Design review of an antibody Fv against E. coli CutA

The starting design was an antibody Fv, with heavy (HC) and light (LC) variable domains, directed at the divalent-cation tolerance protein CutA from Escherichia coli. All structures and changes in binding described here were computed, not measured.

Target sequence: MLDEKSSNTASVVVLCTAPDEATAQDLAAKVLAEKLAACATLIPGATSLYYWEGKLEQEYEVQMILKTTVSHQQALLECLKSHHPYQTPELLVLPVTHGDTDYLSWLNASLR

Starting design: VH: QVQLVQSGAEVKKPGASVKVSCKAFGYTFTRSYMHWVRQAPGQGLEWVGWINPDSGETRYAQKFQGRVTMTRDTSISTAYMELSRLRSDDTAVYYCAREVLTPHKPNTFYWGQGTMVTVSS VL: DIQMTQSPSSVSASVGDRVTIACQASQSVKYDLNWYQQRPGKAPQLLIYKAKFLKSGVPSRFSGSGSGTDFTLTINSLQPEDFATYYCQQEYDGLWTFGGGTKLEIK

Modelled complex:
Amino acid sequence: MLDEKSSNTASVVVLCTAPDEATAQDLAAKVLAEKLAACATLIPGATSLYYWEGKLEQEYEVQMILKTTVSHQQALLECLKSHHPYQTPELLVLPVTHGDTDYLSWLNASLR
Amino acid sequence: QVQLVQSGAEVKKPGASVKVSCKAFGYTFTRSYMHWVRQAPGQGLEWVGWINPDSGETRYAQKFQGRVTMTRDTSISTAYMELSRLRSDDTAVYYCAREVLTPHKPNTFYWGQGTMVTVSS
Amino acid sequence: DIQMTQSPSSVSASVGDRVTIACQASQSVKYDLNWYQQRPGKAPQLLIYKAKFLKSGVPSRFSGSGSGTDFTLTINSLQPEDFATYYCQQEYDGLWTFGGGTKLEIK
Repeated sequence: MLDEKSSNTASVVVLCTAPDEATAQDLAAKVLAEKLAACATLIPGATSLYYWEGKLEQEYEVQMILKTTVSHQQALLECLKSHHPYQTPELLVLPVTHGDTDYLSWLNASLR
Repeated sequence: QVQLVQSGAEVKKPGASVKVSCKAFGYTFTRSYMHWVRQAPGQGLEWVGWINPDSGETRYAQKFQGRVTMTRDTSISTAYMELSRLRSDDTAVYYCAREVLTPHKPNTFYWGQGTMVTVSS
Repeated sequence: DIQMTQSPSSVSASVGDRVTIACQASQSVKYDLNWYQQRPGKAPQLLIYKAKFLKSGVPSRFSGSGSGTDFTLTINSLQPEDFATYYCQQEYDGLWTFGGGTKLEIK
């Protein structure tokens, strides 16, 4: 059972890929400065594989993992898309179904 | 190698119609919008409209509404732009152009070689 | 339709000069602003997309900046091949609108 603060600001994770670390850092700095995310974790060395026009494509990317709340997620997605070098970037929202109470409290407090 | 190949130059009289073709090579024709852009001699670029080759849906710049018709034939990967009731100020090079969406890298832009349409009495 | 106002309409400059070209939208296009170079008799070629990103193969002397309604293309240390016409183009709402162009001429 979620307490009162959890019911108003349930947490989400946003996945977003960037072409390089400098781009990922710029996007992260922007969304953190605007308090749209509490934390952005940047994982370099991602390899994205997908079929495009019948061919298997490979791109080297940086995986971004952004932590925010349901109430901030739409503004976060809009900010990321607007500043992203891709016209159709990966922007996926995953709900946090359970987490450490102290961490989730910090996350919500960071966005107030 | 992606390529857009347009039909040859046309000379028309005022009041006639012209239909310019743009054949696509090297990609799936139906996956991206086809735009048409014109440029009168010594003038700037002017967007005419787009067609979605998959659905056939079109959108035209307000200036051309009522005079332009964009179509396609998916069996031969070809887009068409027809402009009716031609005037001398419709004299221009007409380009087809395509922005191809790619989700893990920047979009790619392709332009046809252009088709000169001359409208003279 | 969104209107794009480009200034100046022409610039005379020398090799090695720095040139700045401005583009203003009638309403916010956020970052959905492209810059093209066009040489006489050729189709336009993309230089910069989403206001500030260089297309692959474009020299680093080109840069773009701005967001919303006000955008700038800067060319540092002009080279002979840079004398051409430059256009801004918005694509914010799936429509394309071009600026009037800036002709860059050798002084």

Numbering runs sequentially along each chain, without an antibody numbering scheme. Antibody residues carry HC or LC, and all others belong to CutA.

CDR-H3 lay across two parts of the target. HC Thr102, HC His104 and HC Lys105 met the strands bearing Tyr50, Trp52, Glu59 and Glu61, while HC Pro106 and HC Asn107 met the loop at Tyr86 and Gln87. CDR-H1 reached Glu53, and the light chain covered the helix end and loop from Lys81 to Pro85. Each round modified the best design so far, called the parent.

Round 1 made HC Thr102His, and the variant was predicted to bind tighter than the parent. Threonine had rested against Trp52 alone. Histidine kept that contact, reached Tyr50 and hydrogen-bonded to Glu57, so its polar ring probably suited a spot where aromatic and acidic side chains meet. This variant became the parent.

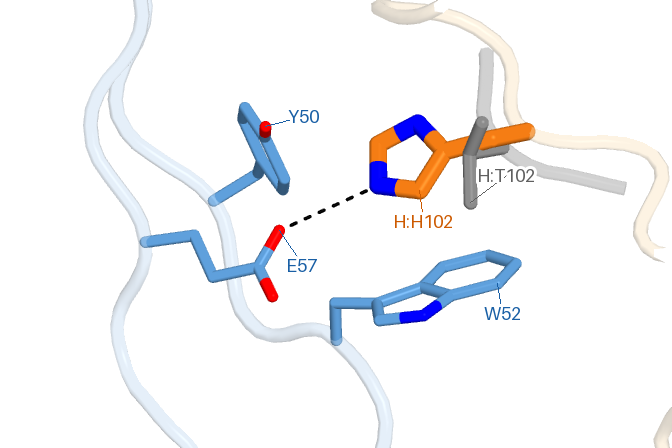
HC Thr102His beside CutA Tyr50, Trp52 and Glu57, with the old side chain in gray, the new one in orange and target residues in blue. Dashes in these pictures mark polar contacts in a single prediction; a bond that most other predictions lack is treated as absent in the text.

In round 2, our model estimated that HC Pro106Arg left binding about unchanged. Arginine gave up proline's contact with Tyr86 for one with Pro85 and a salt bridge to Asp20. Elsewhere, the bridge from HC Arg98 to Glu53 disappeared, so gains and losses may have cancelled. The parent was kept.

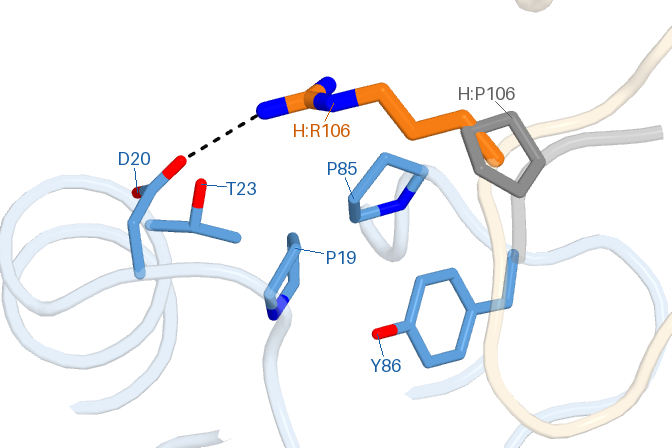
HC Pro106Arg with CutA Pro19, Asp20, Pro85 and Tyr86.

The LC Phe53Tyr variant of round 3 was expected to bind about as well as the parent. The ring stayed against Pro85, and its new hydroxyl bonded to the backbone of His83. That bond may only have repaid the cost of taking the hydroxyl out of water. The substitution was not adopted.

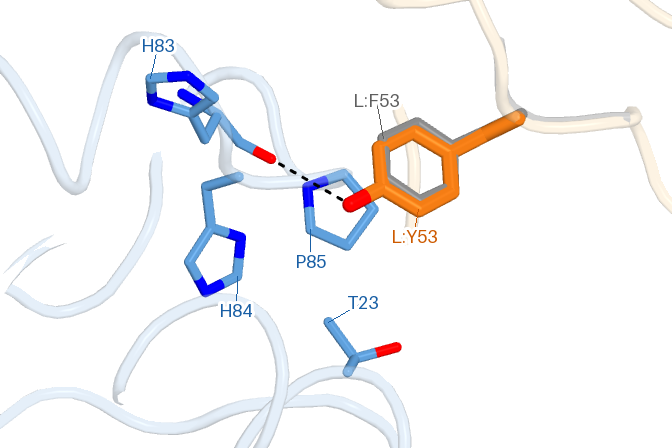
LC Phe53Tyr with CutA His83, His84 and Pro85.

Round 4 combined HC His102Pro with LC Glu91Phe, giving a weaker predicted binder. Proline retained Trp52 but lost Tyr50 and the bond to Glu57. Phenylalanine settled against Gln87, which glutamate had only grazed, while HC Asn107 lost its packing there. Removing the histidine was a plausible cause, although neither substitution was tested alone. Both were dropped.

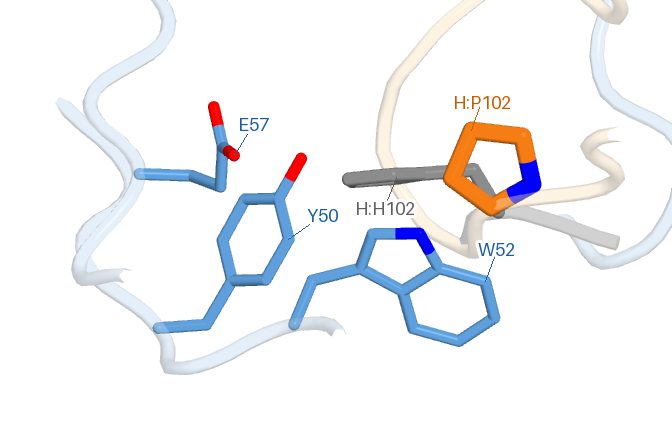
HC His102Pro with CutA Tyr50, Trp52 and Glu57.

Round 5 paired HC Arg31Asn with LC Phe53Tyr, and modelled binding was slightly tighter than the parent's. Asparagine brushed Glu53, whereas arginine had made no lasting contact, and tyrosine again bonded to the His83 backbone. Since tyrosine alone had been neutral, the small gain could have come from asparagine or from the pairing. Both were carried forward.

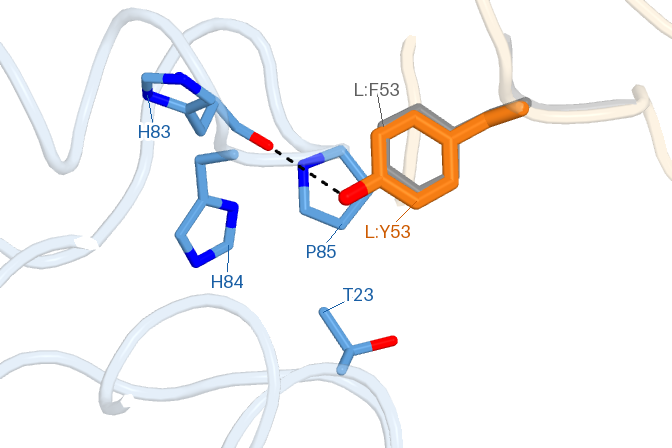
LC Phe53Tyr near CutA Thr23, His83, His84 and Pro85.

For round 6, the model estimated that HC Pro106Arg with LC Glu91Asp diminished binding. Arginine left Tyr86, bridged to Asp20 and lay against Pro19 and Pro85. Aspartate, like glutamate, hardly reached Gln87. LC Lys50 lost its bonds to the Ser82 and His84 backbone, and HC Asn107 lost its packing against Gln87, so the cost may have been indirect. The parent stood.

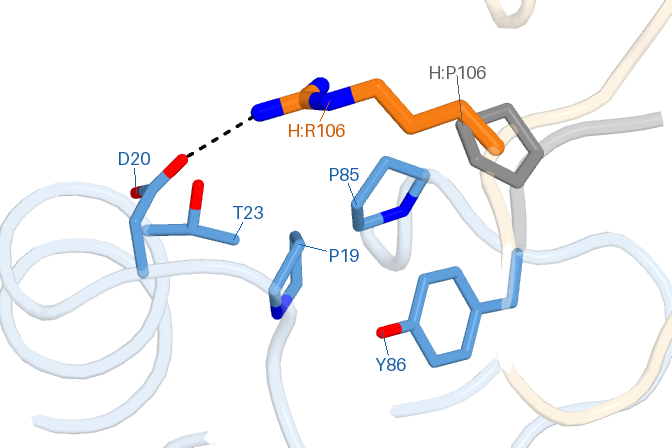
HC Pro106Arg among CutA Pro19, Asp20, Thr23, Pro85 and Tyr86.

The round 7 variant, HC Lys105Phe with LC Lys50Gln, was expected to bind far less avidly than the parent. HC Lys105 had formed salt bridges with Glu57 and Glu59, and LC Lys50 had bonded to the backbone of Lys81, Ser82 and His84. The variant could not be placed reliably on CutA, leaving its contacts unknown. Positive charge generally suits both acidic patches and the exposed carbonyls at a helix end, so either loss could have mattered. Neither substitution was kept.

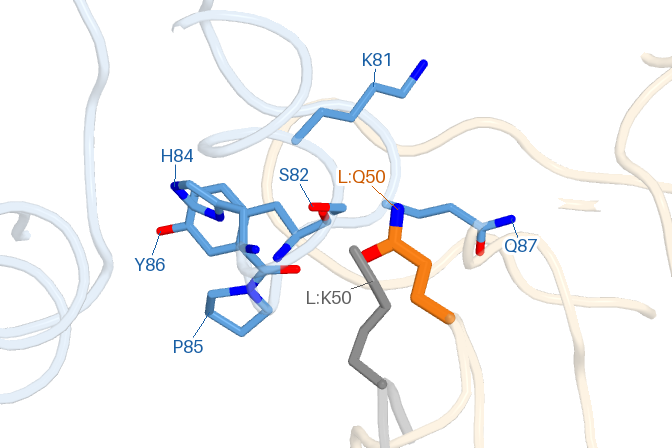
LC Lys50Gln with CutA Lys81, Ser82, His84 and Pro85.

Round 8 introduced HC Pro53Leu, HC Pro106Arg and HC Asn107Tyr, producing a stronger predicted binder. Arginine again exchanged Tyr86 for Pro19, Pro85 and the Asp20 salt bridge. Tyrosine preserved the packing against Gln87 and added a bond between its own backbone and that of Pro85, while HC Glu99 gained a bond to Gln87. HC position 53 stayed off the target. The neighboring CDR-H3 substitutions may have supported each other, but the credit could not be divided. All three entered the parent.

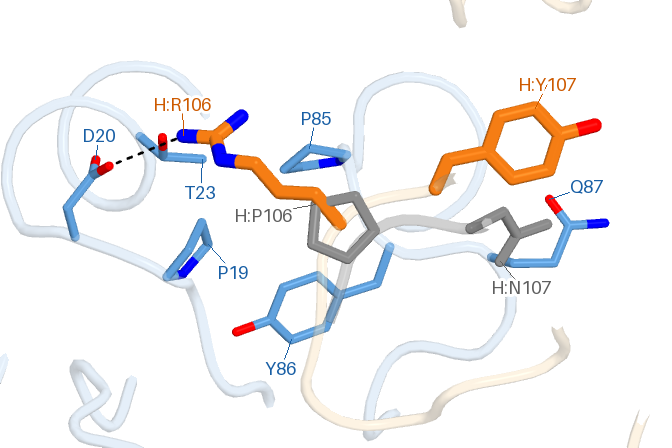
HC Pro106Arg and HC Asn107Tyr with CutA Pro19, Asp20, Pro85 and Gln87.

Round 9 made HC Arg98Lys, and variant and parent were computed to bind about equally. Lysine maintained the salt bridge to Glu53, suggesting that either positive side chain could serve. The parent retained arginine.

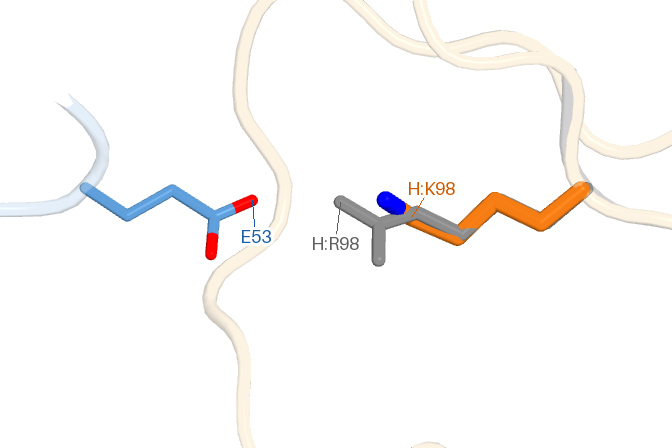
HC Arg98Lys with CutA Glu53.

In round 10, our model estimated that LC Tyr31Val boosted binding slightly. Valine stayed against His83 without tyrosine's hydrogen bond, and LC Lys50 regained a bond to the Ser82 backbone that had lapsed in round 8. The smaller side chain may have let the light chain sit better on the helix end. Valine was carried forward.

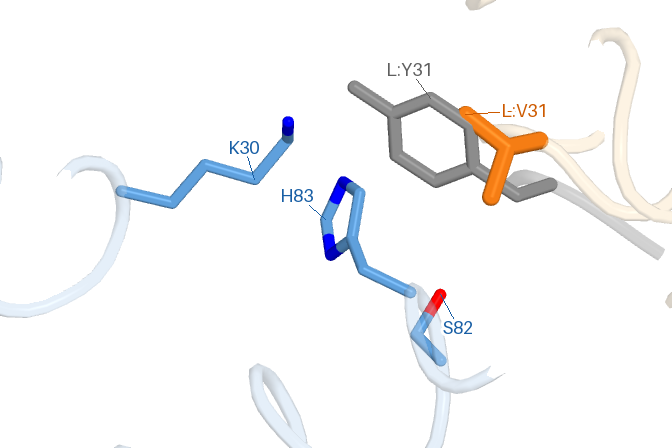
LC Tyr31Val with CutA Lys30, Ser82 and His83.

The HC Thr28Phe variant of round 11 was expected to bind about as well as the parent. Phenylalanine lay against Glu53, which threonine had only skimmed, while HC Arg106 lost touch with Pro85. A nonpolar ring probably had little to gain beside a charged loop residue. The parent was unchanged.

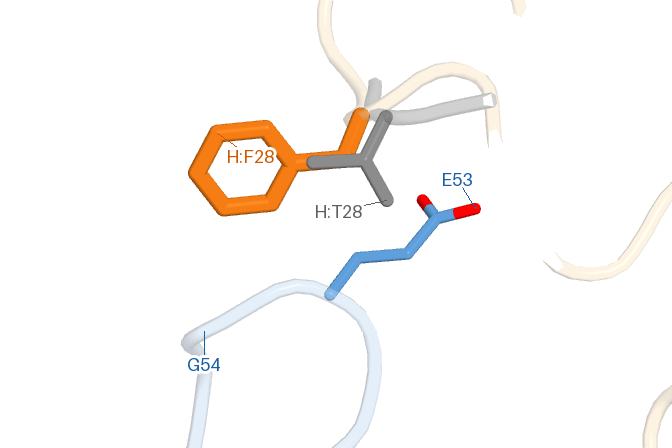
HC Thr28Phe with CutA Glu53 and Gly54.

Round 12 tried HC Lys105Asn, which gave a weaker predicted binder. The salt bridges to Glu57 and Glu59 vanished, leaving only glancing contact with Glu59 and Tyr86. This single substitution suggested that the acidic patch called for lysine's charge and reach, both of which asparagine lacks. Lysine stayed.

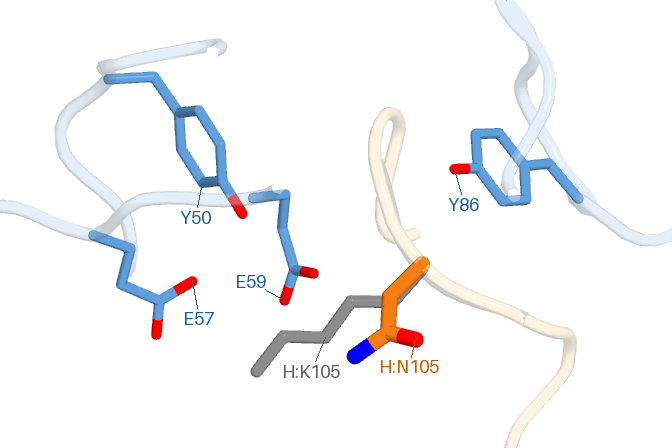
HC Lys105Asn with CutA Tyr50, Glu57, Glu59 and Tyr86.

Round 13 combined HC Glu99Thr and HC Val100Trp, and modelled binding was weaker than the parent's. Threonine still bonded to Gln87, but tryptophan scarcely met Trp52, where valine had fitted. HC Asn31 also lost Trp52, and HC Tyr27 and HC Arg98 lost Glu53. The bulky ring may have disturbed this edge of the interface, though its effect was not isolated. The pair was discarded.

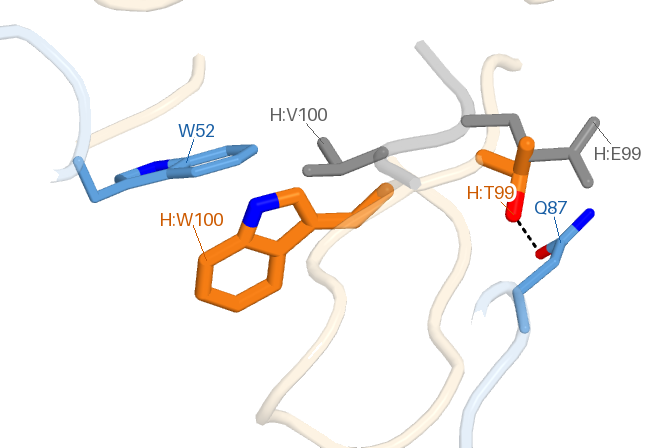
HC Glu99Thr and HC Val100Trp with CutA Trp52 and Gln87.

For round 14, the model estimated that HC His102Ser greatly diminished binding. Serine kept Trp52 but lost Tyr50 and Glu57, and new contacts between HC Pro103 and Tyr50 evidently did not compensate. As with threonine in the starting design, a short hydroxyl side chain seemed unable to span the site. Histidine was retained.

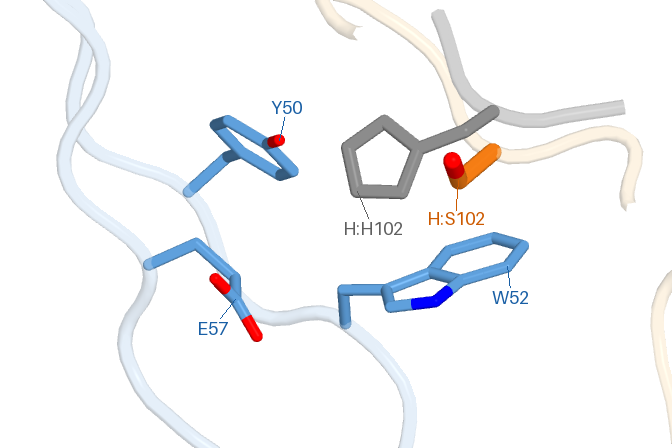
HC His102Ser with CutA Tyr50, Trp52 and Glu57.

The round 15 variant, HC His102Phe with HC Tyr107Gly, was expected to bind far less avidly than the parent. Phenylalanine met only Trp52 and had no polar group to offer Glu57. Glycine made a backbone bond to Gln87 but lost tyrosine's packing there and the bond to Pro85. The contacts suggested that a ring alone could not replace histidine, although glycine may also have loosened the loop. Both were dropped.

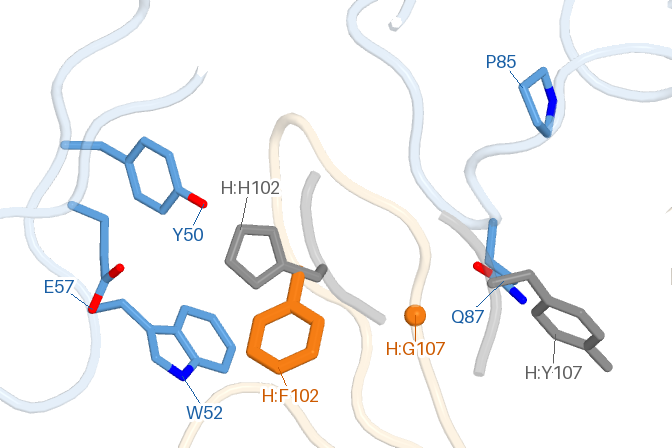
HC His102Phe and HC Tyr107Gly with CutA Tyr50, Trp52, Glu57, Pro85 and Gln87.

Round 16 made HC Glu99Gln, HC Val100Ile and LC Val31Tyr, yielding a slightly weaker predicted binder. Glutamine lost the bond to Gln87, isoleucine kept Trp52 and added a backbone bond to Gln87, and tyrosine restored the bond to His83. CDR-H3 gained contacts with Thr88, but HC Lys105 lost its bridge to Glu59. That loss or the reversal of round 10 could have accounted for the small decline. The parent stood.

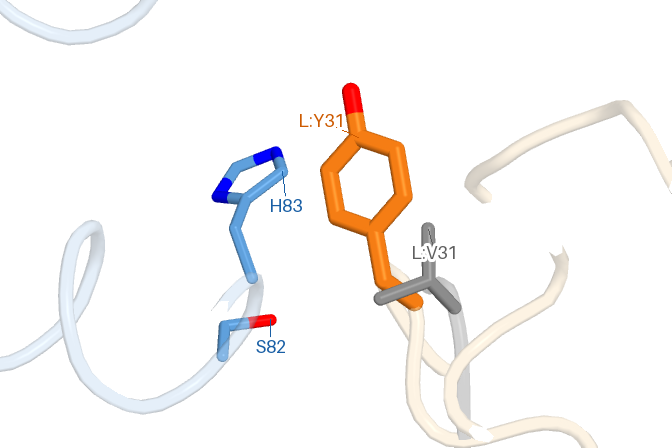
LC Val31Tyr with CutA Ser82 and His83.

Round 17 made HC Asn52Asp, and computed binding was about the same as the parent's. Neither residue made lasting contact with CutA from this CDR-H2 position, which probably explained the indifference to added charge. The substitution was not kept.

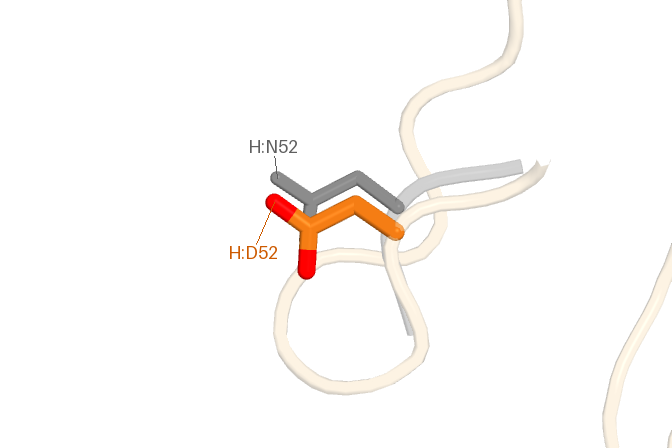
HC Asn52Asp, with no CutA residue near enough to be drawn.

In round 18, our model estimated that HC Gly26Arg, HC Pro103Ile and HC His104Leu together greatly diminished binding. HC position 26 remained off the target. Isoleucine added Tyr50 and Thr88 to proline's contact with Trp52. Leucine kept Tyr50 and reached along the loop from Tyr86 to Glu90, but lost histidine's packing and hydrogen bond with Glu61. The links from HC Arg98 to Glu53 and HC Glu99 to Gln87 also broke. The added packing apparently could not replace these polar contacts, though no single substitution could be blamed. The parent was kept.

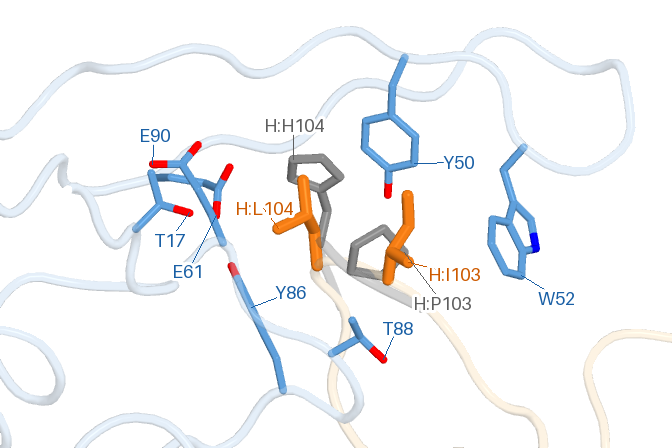
HC His104Leu and HC Pro103Ile with CutA Tyr50, Trp52, Glu61, Tyr86, Thr88 and Glu90.

The best design was the one reached in round 10. It carried HC Arg31Asn, HC Pro53Leu, HC Thr102His, HC Pro106Arg, HC Asn107Tyr, LC Tyr31Val and LC Phe53Tyr. It was predicted to bind far better than the starting design, with moderate confidence in the modelled interface.

Final design: VH: QVQLVQSGAEVKKPGASVKVSCKAFGYTFTNSYMHWVRQAPGQGLEWVGWINLDSGETRYAQKFQGRVTMTRDTSISTAYMELSRLRSDDTAVYYCAREVLHPHKRYTFYWGQGTMVTVSS VL: DIQMTQSPSSVSASVGDRVTIACQASQSVKVDLNWYQQRPGKAPQLLIYKAKYLKSGVPSRFSGSGSGTDFTLTINSLQPEDFATYYCQQEYDGLWTFGGGTKLEIK

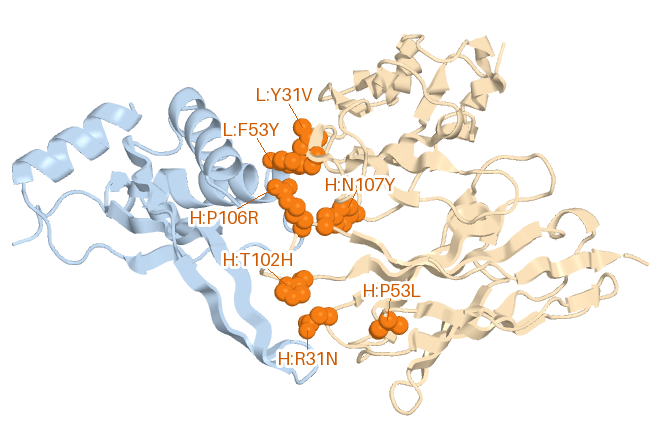
The whole final complex, with CutA in pale blue, the Fv in pale orange and side chains that differ from the start as orange spheres.

Overall, the predictions favored a CDR-H3 that met the aromatic and acidic residues of the CutA strands together. The clearest preferences were histidine at HC 102, spanning Tyr50, Trp52 and Glu57, and lysine at HC 105, bridging Glu57 and Glu59. Either arginine or lysine served at HC 98 opposite Glu53. Support came only from combined substitutions for HC His104 at Glu61, compact HC Val100 at Trp52, and HC Arg106 with HC Tyr107 across Asp20, Pro85 and Gln87. The same was true of LC Lys50 and LC Tyr53, which donated hydrogen bonds to the backbone at the helix end. Beside His83, valine was slightly preferred to tyrosine at LC 31.

The predictions disfavored small or nonpolar replacements for HC His102, a short neutral residue at HC 105, and combinations that added hydrophobic bulk to CDR-H3 while breaking its polar contacts. An extra contact at the rim did little by itself. The favored designs added contacts while keeping the central hydrogen bonds and salt bridges to CutA's glutamates intact.